# Minibinder design against a TetR/AcrR family transcriptional regulator from Alphaproteobacteria

Target sequence: MSDSLSAEPDETQPLPQAQRRERTVQKLCEATMELMLEQGFSRVTTPLVAKRAGVSRGALTHYFASREELIVYAIDDHLRRVNQRLFAFAEQIPKGGEGASEIVDYLWETMSNGLFYMTMEFLPEARINERFHEALIPVVKEFHRGLDAIWSAFAEGHGLECQRTAMLLNMTMCLIRGMIAQTITRDDPAYFREMLEEWKVALPHLLHDFEKKNGAH

Starting binder sequence: MSFTKEQAKIFLKELEKLVKENGIKNNSDIEKMEKRAEKKAEKLAKEYGVEDVDELVAFLAEGFLDLYIKR

This is the structural model for those sequences.
Amino acid sequence: MSDSLSAEPDETQPLPQAQRRERTVQKLCEATMELMLEQGFSRVTTPLVAKRAGVSRGALTHYFASREELIVYAIDDHLRRVNQRLFAFAEQIPKGGEGASEIVDYLWETMSNGLFYMTMEFLPEARINERFHEALIPVVKEFHRGLDAIWSAFAEGHGLECQRTAMLLNMTMCLIRGMIAQTITRDDPAYFREMLEEWKVALPHLLHDFEKKNGAH
Amino acid sequence: MSFTKEQAKIFLKELEKLVKENGIKNNSDIEKMEKRAEKKAEKLAKEYGVEDVDELVAFLAEGFLDLYIKR
């Protein structure tokens, strides 16, 4: 009898069931990614994730039937959040401007602060574990579809050709991956900053020279 | 925390026996062993009166990883 009216505005009331599920799943995803980055892929197990998340084993098994299901879901959740943040960042860049330098810096920060190292934990496993590989494929495909859509929207808002812009910005992500990989064995931050600045100079020319071609032979 | 250091030594010995008795030959065996270690922790918690069962389960899961997974 005391149903919906007790779910009202008081901040001390319990969250609705859908929000409690979402919060619990978020805690599990965050714990999974933290453990993966801190201790490596092989040490991500459901009991350790539950402990890290402050969630009971029963609550974890209610949402996830296996270690693999939890890990794939957490990777998917993380990659969707990366795309959401990238989209929000790209929308803040003033339309009509180039935005290339700002995007390069954002991608460097994002990949240096976690995304690159996360992929270094799960990609080697995907190479040798067929079951994990098959489960991961749709997750990665959706991530790349999201990136392409973000780049296309950015290109339209900035007067750039969509397909070429997406290709060059994806190439920028590949370049940044290579640079970060090198930082593992080369402690020279100024060198990598200089490399990024050289790319920031080059990228606008690549984006605009092709887009502004006047049909010249 | 919810069990003594002396109890922890006993629990790790029980884990070692469990792993030795069942063996590990492939990734499927590792997953099965993780499940066995979980069930063993539940039994030990009941036997020794460990209040925080989830803590003991996590303790043996970490012990298993330390024994057989080096990353």
């Amino acid at each position: 009898m005391s149903d919906s009216l007790s779910a009202e505005p008081d901040e001390t009331q319990p969250l609705p069931q859908a929000q409690r599920r979402e919060r619990t799943v978020q805690k599990l995803c965050e714990a999974t990614m933290e453990l993966m980055l801190e201790q490596g892929f092989s040490r991500v197990t459901t009991p350790l994730v539950a402990k890290r998340a402050g969630v009971s084993r029963g609550a974890l098994t209610h949402y996830f039937a296996s270690r693999e299901e939890l890990i794939v879901y957490a990777i998917d959740d993380h990659l969707r959040r990366v795309n959401q943040r990238l989209f929000a960042f790209a929308e803040q860049i003033p339309k009509g401007g180039e935005g290339a330098s700002e995007i390069v810096d954002y991608l460097w920060e994002t990949m240096s602060n976690g995304l690159f190292y996360m992929t270094m934990e799960f990609l080697p496993e995907a190479r040798i574990n067929e079951r994990f590989h098959e489960a991961l494929i749709p997750v990665v495909k959706e991530f790349h579809r999201g990136l392409d859509a973000i780049w296309s929207a950015f290109a339209e808002g900035h007067g750039l050709e969509c397909q070429r812009t997406a290709m060059l910005l994806n190439m920028t992500m590949c370049l940044i991956r290579g640079m970060i990989a090198q930082t593992i064995t080369r402690d020279d931050p100024a060198y990598f900053r200089e490399m990024l600045e050289e790319w920031k100079v080059a990228l606008p020319h690549l984006l605009h020279d092709f887009e502004k071609k006047n049909g010249a032979h | 925390m919810s069990f003594t250091k002396e109890q922890a030594k006993i629990f790790l010995k029980e884990l070692e026996k469990l792993v030795k008795e069942n063996g590990i030959k492939n990734n499927s065996d590792i997953e099965k062993m993780e499940k066995r270690a979980e069930k063993k922790a539940e039994k030990l918690a009941k036997e020794y009166g460990v209040e925080d069962v989830d803590e003991l389960v996590a303790f043996l899961a970490e012990g298993f990883l330390d024994l057989y997974i080096k990353r």

Every structure and outcome here reflects how a structure prediction model saw the interface, and none was measured in a lab.

## 1. E42L

E42L left predicted affinity essentially unchanged. The binder's E42, on helix 2, had formed a salt bridge with target R57, whereas leucine only grazed that arginine. Elsewhere, binder I30 gained contact with target S42 and R67, and binder E31 with R67. The salt bridge may have been dispensable because the binder's E38 and D54 also paired with R57. The starting design was kept.

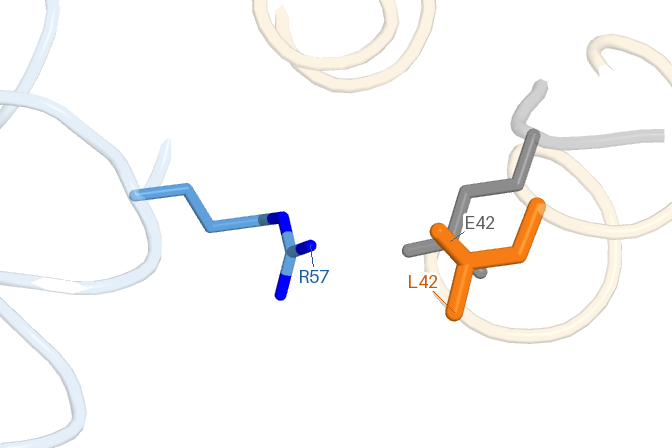
E42L beside target R57, with the old side chain in gray, the new one in orange and target residues in blue. Dashes in these pictures mark polar contacts in a single prediction; the text goes by what most predictions agree on, which may be fewer bonds.

## 2. E34D/A58S/I69F

E34D/A58S/I69F was predicted to impair binding severely. In the starting binder, E34 on helix 2 lay at the edge of target T45 and R67, A58 on helix 3 rested against target K51, and I69 in the C-terminal loop touched target S42. The mutations shortened an acid, made a small nonpolar residue polar and added an aromatic ring. The candidate could not be placed reliably on the target, and no single mutation could be blamed.

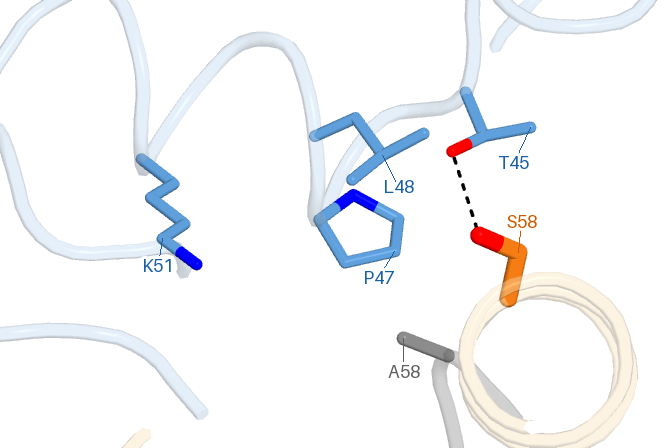
A58S with target T45, P47, L48 and K51.

## 3. D66F

D66F was expected to reduce affinity. The binder's D66, on helix 3, had formed a salt bridge with target R43, and with phenylalanine there the binding mode became uncertain. Losing the charge pair, adding a bulky ring, or both could account for this.

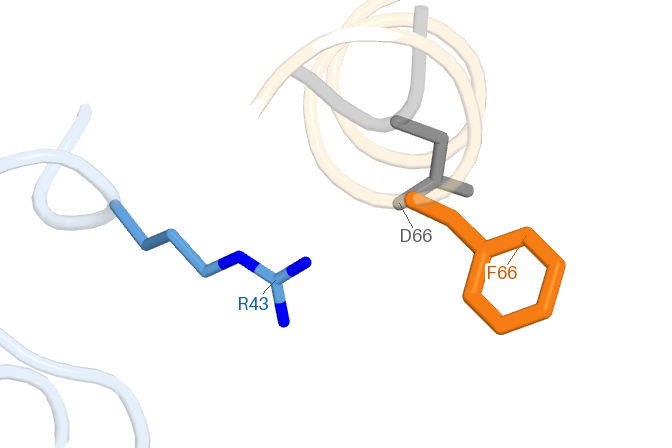
D66F next to target R43.

## 4. E31S

Predicted affinity rose sharply with E31S. The binder's E31, on helix 2, had reached out to target R131 in a salt bridge. Serine instead hydrogen-bonded to target R67 and E68. Nearby, binder N27 gained contact with target F41, a hydrogen bond to S42 and another from its own backbone to R67.

A short, neutral side chain probably let this end of helix 2 settle closer, without bringing a negative charge toward target E68. This candidate became the best design so far.

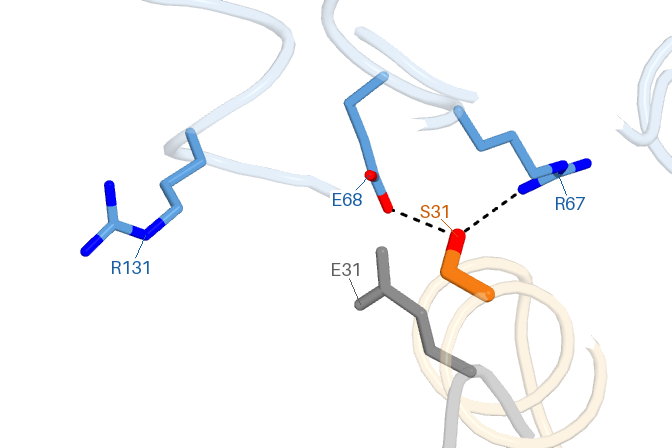
E31S with target R67, E68 and R131.

## 5. E38R

E38R was predicted to impair binding strongly. The binder's E38, on helix 2, had lain against target R57 and formed a salt bridge with it. The charge reversal left no dependable model of the complex. Repulsion between the two arginines was a likely cause, and the mutation was dropped.

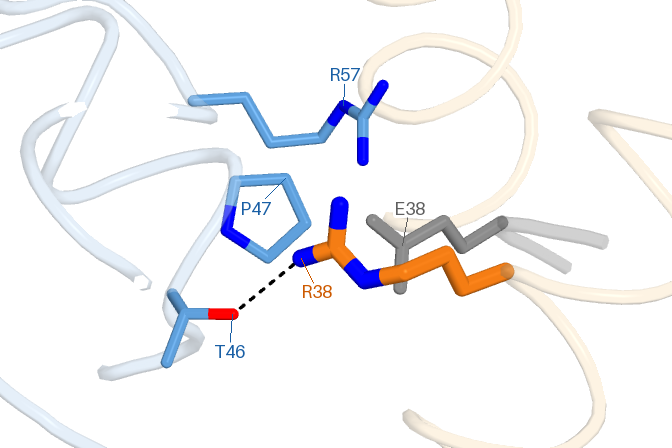
E38R with target T46, P47 and R57.

## 6. E34W/E42L/V53I

With E34W/E42L/V53I, predicted affinity fell steeply. In the best design so far, binder E34 sat against target T45, T46 and P47 and hydrogen-bonded to both the side chain and backbone of T46. Binder E42 paired with target R57, which V53 on helix 3 only brushed.

The candidate had no well-defined position on the target. Tryptophan was a plausible culprit, being much larger than glutamate and unable to accept the same hydrogen bonds, and E42L had been tolerated in the starting design. The mutations were not separated here, however.

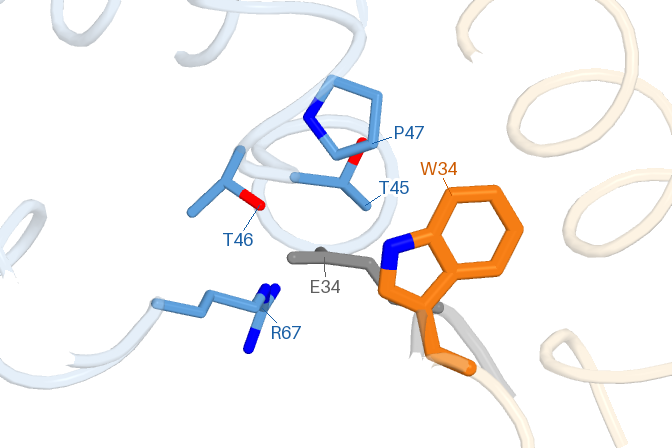
E34W with target T45, T46, P47 and R67.

## 7. A61M

A61M was expected to enhance affinity. The binder's A61, on helix 3, had touched target P47, and methionine kept that contact while extending to T45. Binder E34 also gained a salt bridge with target R67, although binder N27 lost its contact with F41 and its hydrogen bonds to R67.

The longer, flexible side chain probably covered more of the nonpolar surface offered by the proline ring and the threonine methyl group. The best design so far now carried E31S/A61M.

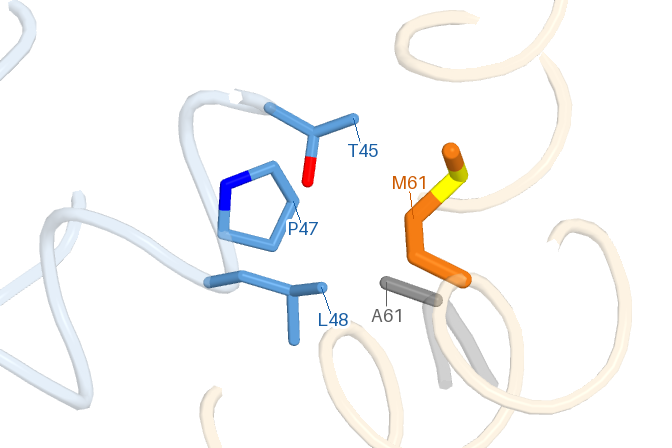
A61M with target T45, P47 and L48.

## 8. E38I

E38I made no real difference to predicted binding. Isoleucine gave up the salt bridge with target R57 and made only faint contact with it. Binder E34 and L65 lost contact with target T45, and E34 lost its salt bridge with R67.

Set beside E38R, this suggested that binder position 38 could do without a negative charge but tolerated a positive one poorly. The best design so far was unchanged.

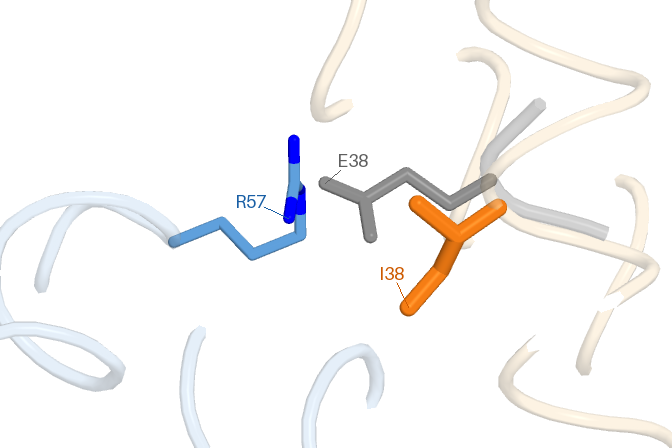
E38I beside target R57.

## 9. N27S/I30K/D66N

N27S/I30K/D66N was expected to reduce affinity greatly. Before the mutations, binder N27 skimmed target S42, I30 on helix 2 lay against target S42 and R67, and D66 paired with target R43. Afterward, the binder's placement was unreliable. Lysine would have put a positive charge near R67, and asparagine would have removed the charge that complemented R43. Either could have mattered, and N27S could not be judged separately.

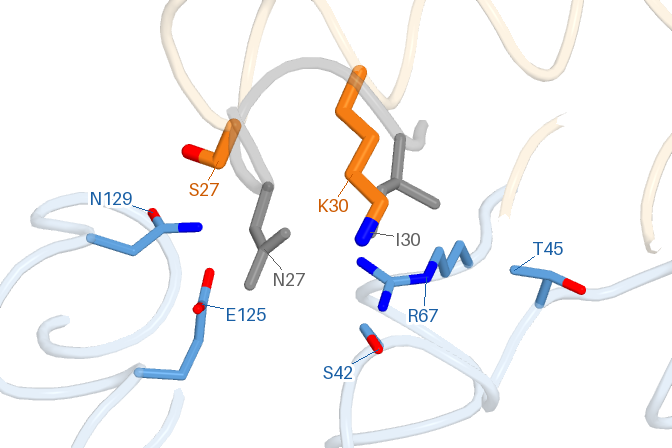
I30K and N27S, laid onto the earlier design's pose, with target S42, T45, R67, E125 and N129.

## 10. A58K

A58K caused a large fall in predicted affinity. The binder's A58 had sat just within reach of target P47, L48 and K51. The new lysine lay against K51, so the closer contact brought like charges together. A long, charged side chain was probably also a poor match for the neighboring proline and leucine. Alanine was retained.

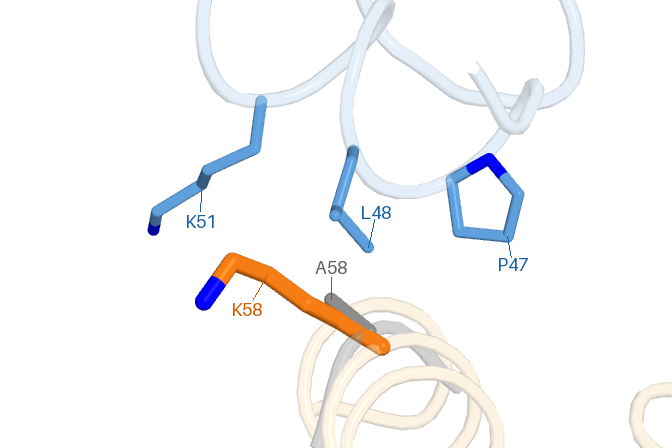
A58K with target P47, L48 and K51.

## 11. E34A

E34A was predicted to impair binding heavily. The binder's E34 had been touching target T45, T46, P47 and R67, hydrogen-bonding to the side chain and backbone of T46, and forming a salt bridge with R67. With alanine, no trustworthy binding mode emerged.

This single mutation pointed to E34 as an anchor, probably through both its reach and its carboxylate. The poor predictions for the candidates containing E34D and E34W were consistent with that reading.

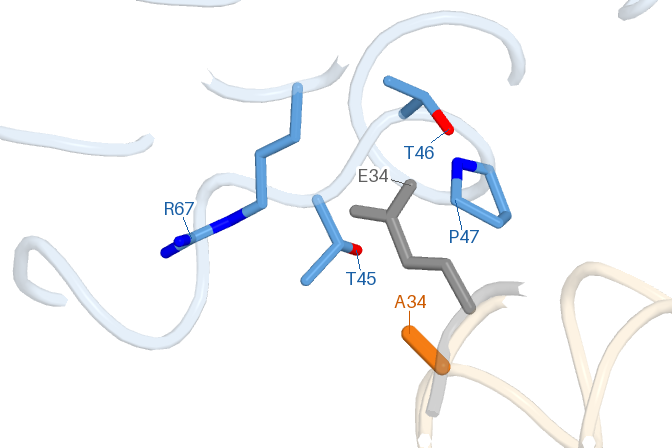
E34A, laid onto the earlier design's pose, with target T45, T46, P47 and R67.

## 12. S28E

Predicted affinity held steady with S28E. Neither serine nor glutamate at this position on the binder's helix 2 made lasting contact with the target. Binder A58 gained contact with target K51, while binder S31 lost its hydrogen bond to E68 and E34 its salt bridge with R67. These shifts had no evident net effect, and the mutation was not adopted at this stage.

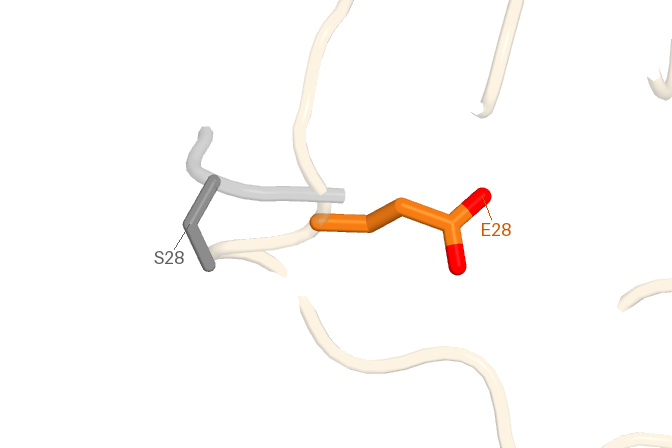
S28E, with the old binder laid onto the new pose and no target residue close enough to be drawn.

## 13. S28E/E38I/A58V

S28E/E38I/A58V was predicted to improve binding. Binder E28 again stayed clear of the target. I38 traded the salt bridge for close contact with target P47 and R57, and V58 pressed against target P47 and K51, which alanine had scarcely reached. Binder N27 gained contact with target F41 and S42 and a backbone hydrogen bond to R67, while binder E34 lost its salt bridge with R67.

The two branched side chains probably joined binder M61 in a nonpolar cluster around target P47. S28E and E38I had each been neutral alone, but A58V was never tried alone, so the gain could have come from valine or from the combination. All three were carried forward in the best design so far.

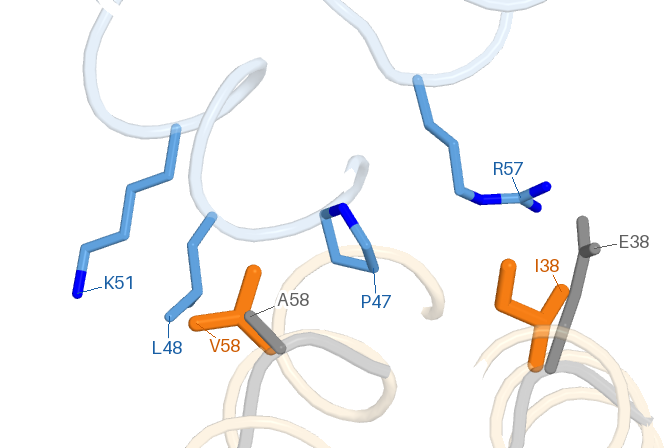
A58V and E38I with target P47, L48, K51 and R57.

## 14. E62A

Predicted affinity fell substantially with E62A. The binder's E62, on helix 3, had lain against target L48 and formed a salt bridge with K51. Alanine made only marginal contact with target R43 and L48. The backbones of binder L65 and I69 lost their hydrogen bonds to R43, and binder N27 lost contact with S42.

New contacts from binder E28 to target N129 and from I69 to R43 did not compensate. Glutamate appeared to hold helix 3 in place by combining a nonpolar stem with a charged tip, and it was kept.

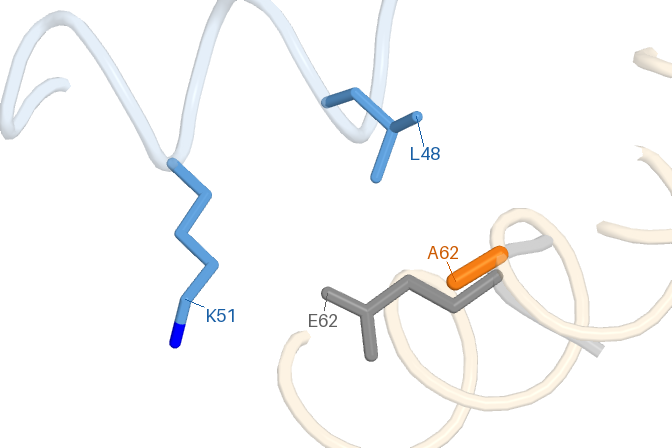
E62A with target L48 and K51.

## 15. M1S/K5E/G63S

M1S/K5E/G63S was expected to leave affinity about where it was. The mutations lay at the binder's N-terminus, on helix 1 and on helix 3, respectively. None of these positions made sustained contact with the target before or after, which fitted the neutral outcome. They were not carried forward.

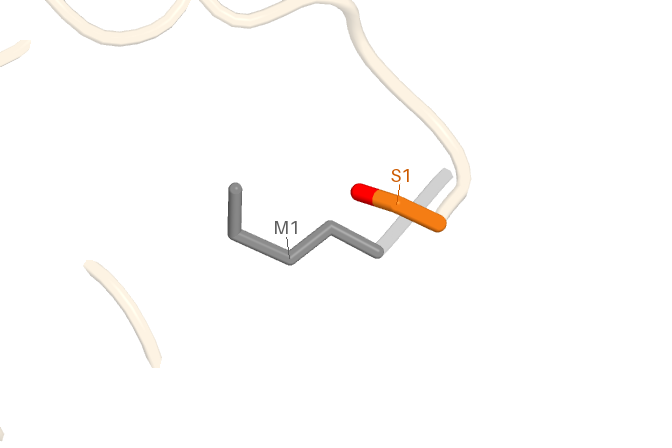
M1S, with no target residue close enough to be drawn.

## 16. I30R

I30R was expected to reduce affinity drastically. The binder's I30 had rested against target S42 and R67. Arginine hydrogen-bonded to the backbone of S42 and still touched R67, but placed its positive charge close to that of R67. Binder N27 lost its contacts with target F41 and S42, including the hydrogen bond to S42, while binder I69 gained contact with S42.

Repulsion and the disturbance at N27 probably outweighed the new hydrogen bond. The same charge problem may have affected I30K in candidate 9. Isoleucine was retained.

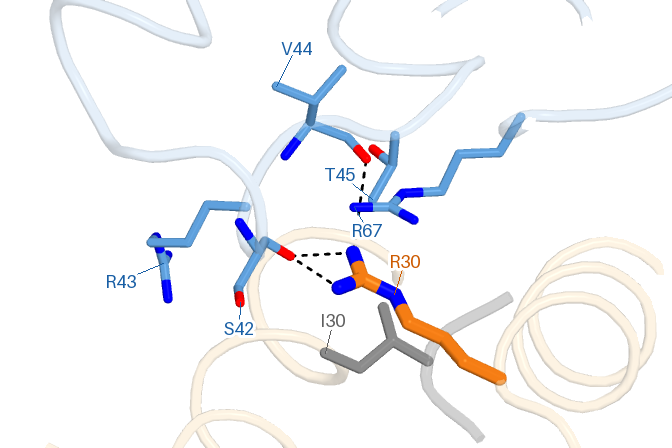
I30R with target S42, R43, V44, T45 and R67.

## 17. N27Y

N27Y was predicted to impair binding. The binder's N27 had nestled against target F41, S42 and E125, hydrogen-bonding to S42, R67 and E125. Tyrosine kept only contact with E125. Farther away, the backbones of binder L65 and I69 lost their hydrogen bonds to target R43, and L65 lost contact with T45. The ring was probably too large for a site suited to a compact amide that can both donate and accept hydrogen bonds. The mutation was dropped.

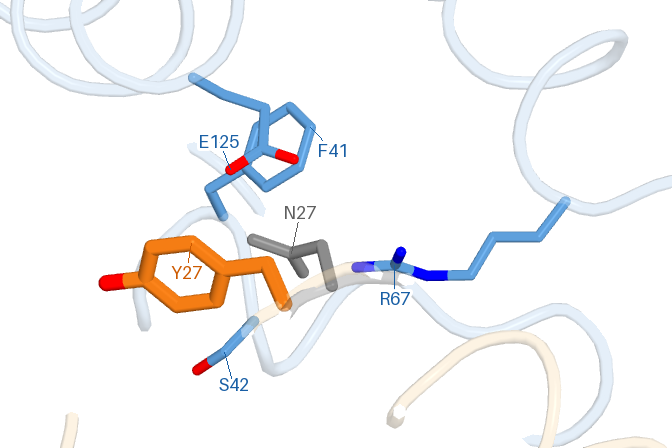
N27Y with target F41, S42, R67 and E125.

## The final design

Candidate 13 was the best design overall, carrying S28E/E31S/E38I/A58V/A61M relative to the start. It was predicted to bind far more strongly than the starting design, and its interface was modelled with confidence.

Final binder sequence: MSFTKEQAKIFLKELEKLVKENGIKNNEDISKMEKRAIKKAEKLAKEYGVEDVDELVVFLMEGFLDLYIKR

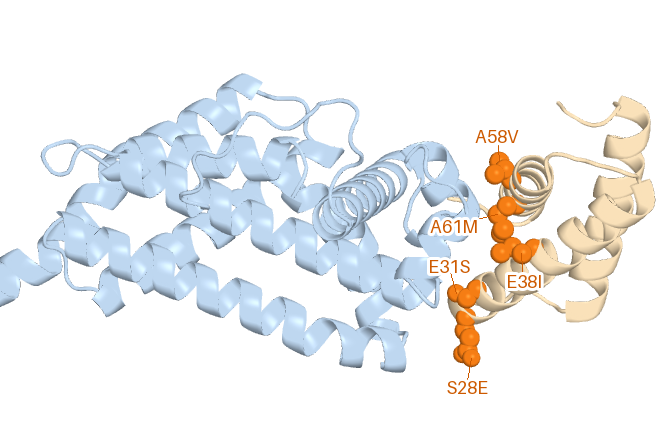
The final complex, with the target in pale blue, the binder in pale orange and side chains that differ from the start as orange spheres.

## What this target wants from a binder

On the binder's helix 2, the predictions favored glutamate at 34 to hydrogen-bond with target T46, and a small polar serine at 31 facing target R67 and E68. They also favored asparagine at 27 among target F41, S42, R67 and E125, with nonpolar isoleucine at 30 beside it.

Around target P47, the predictions favored nonpolar side chains: methionine at binder position 61 and, as part of a combination, isoleucine at 38 and valine at 58. Binder V57 and L65 extended this surface but were never varied.

On helix 3, the predictions favored acids at 62 and 66, paired with target K51 and R43. The binder's salt bridges to target R57 from 38 and 42 each appeared dispensable, while the one from D54 was untested.

The changes the predictions most clearly disfavored were positive charges at binder positions 30, 38 and 58, which faced target R67, R57 and K51. They also argued against trimming binder E34 or E62 to alanine and against aromatic rings at 27 or 66.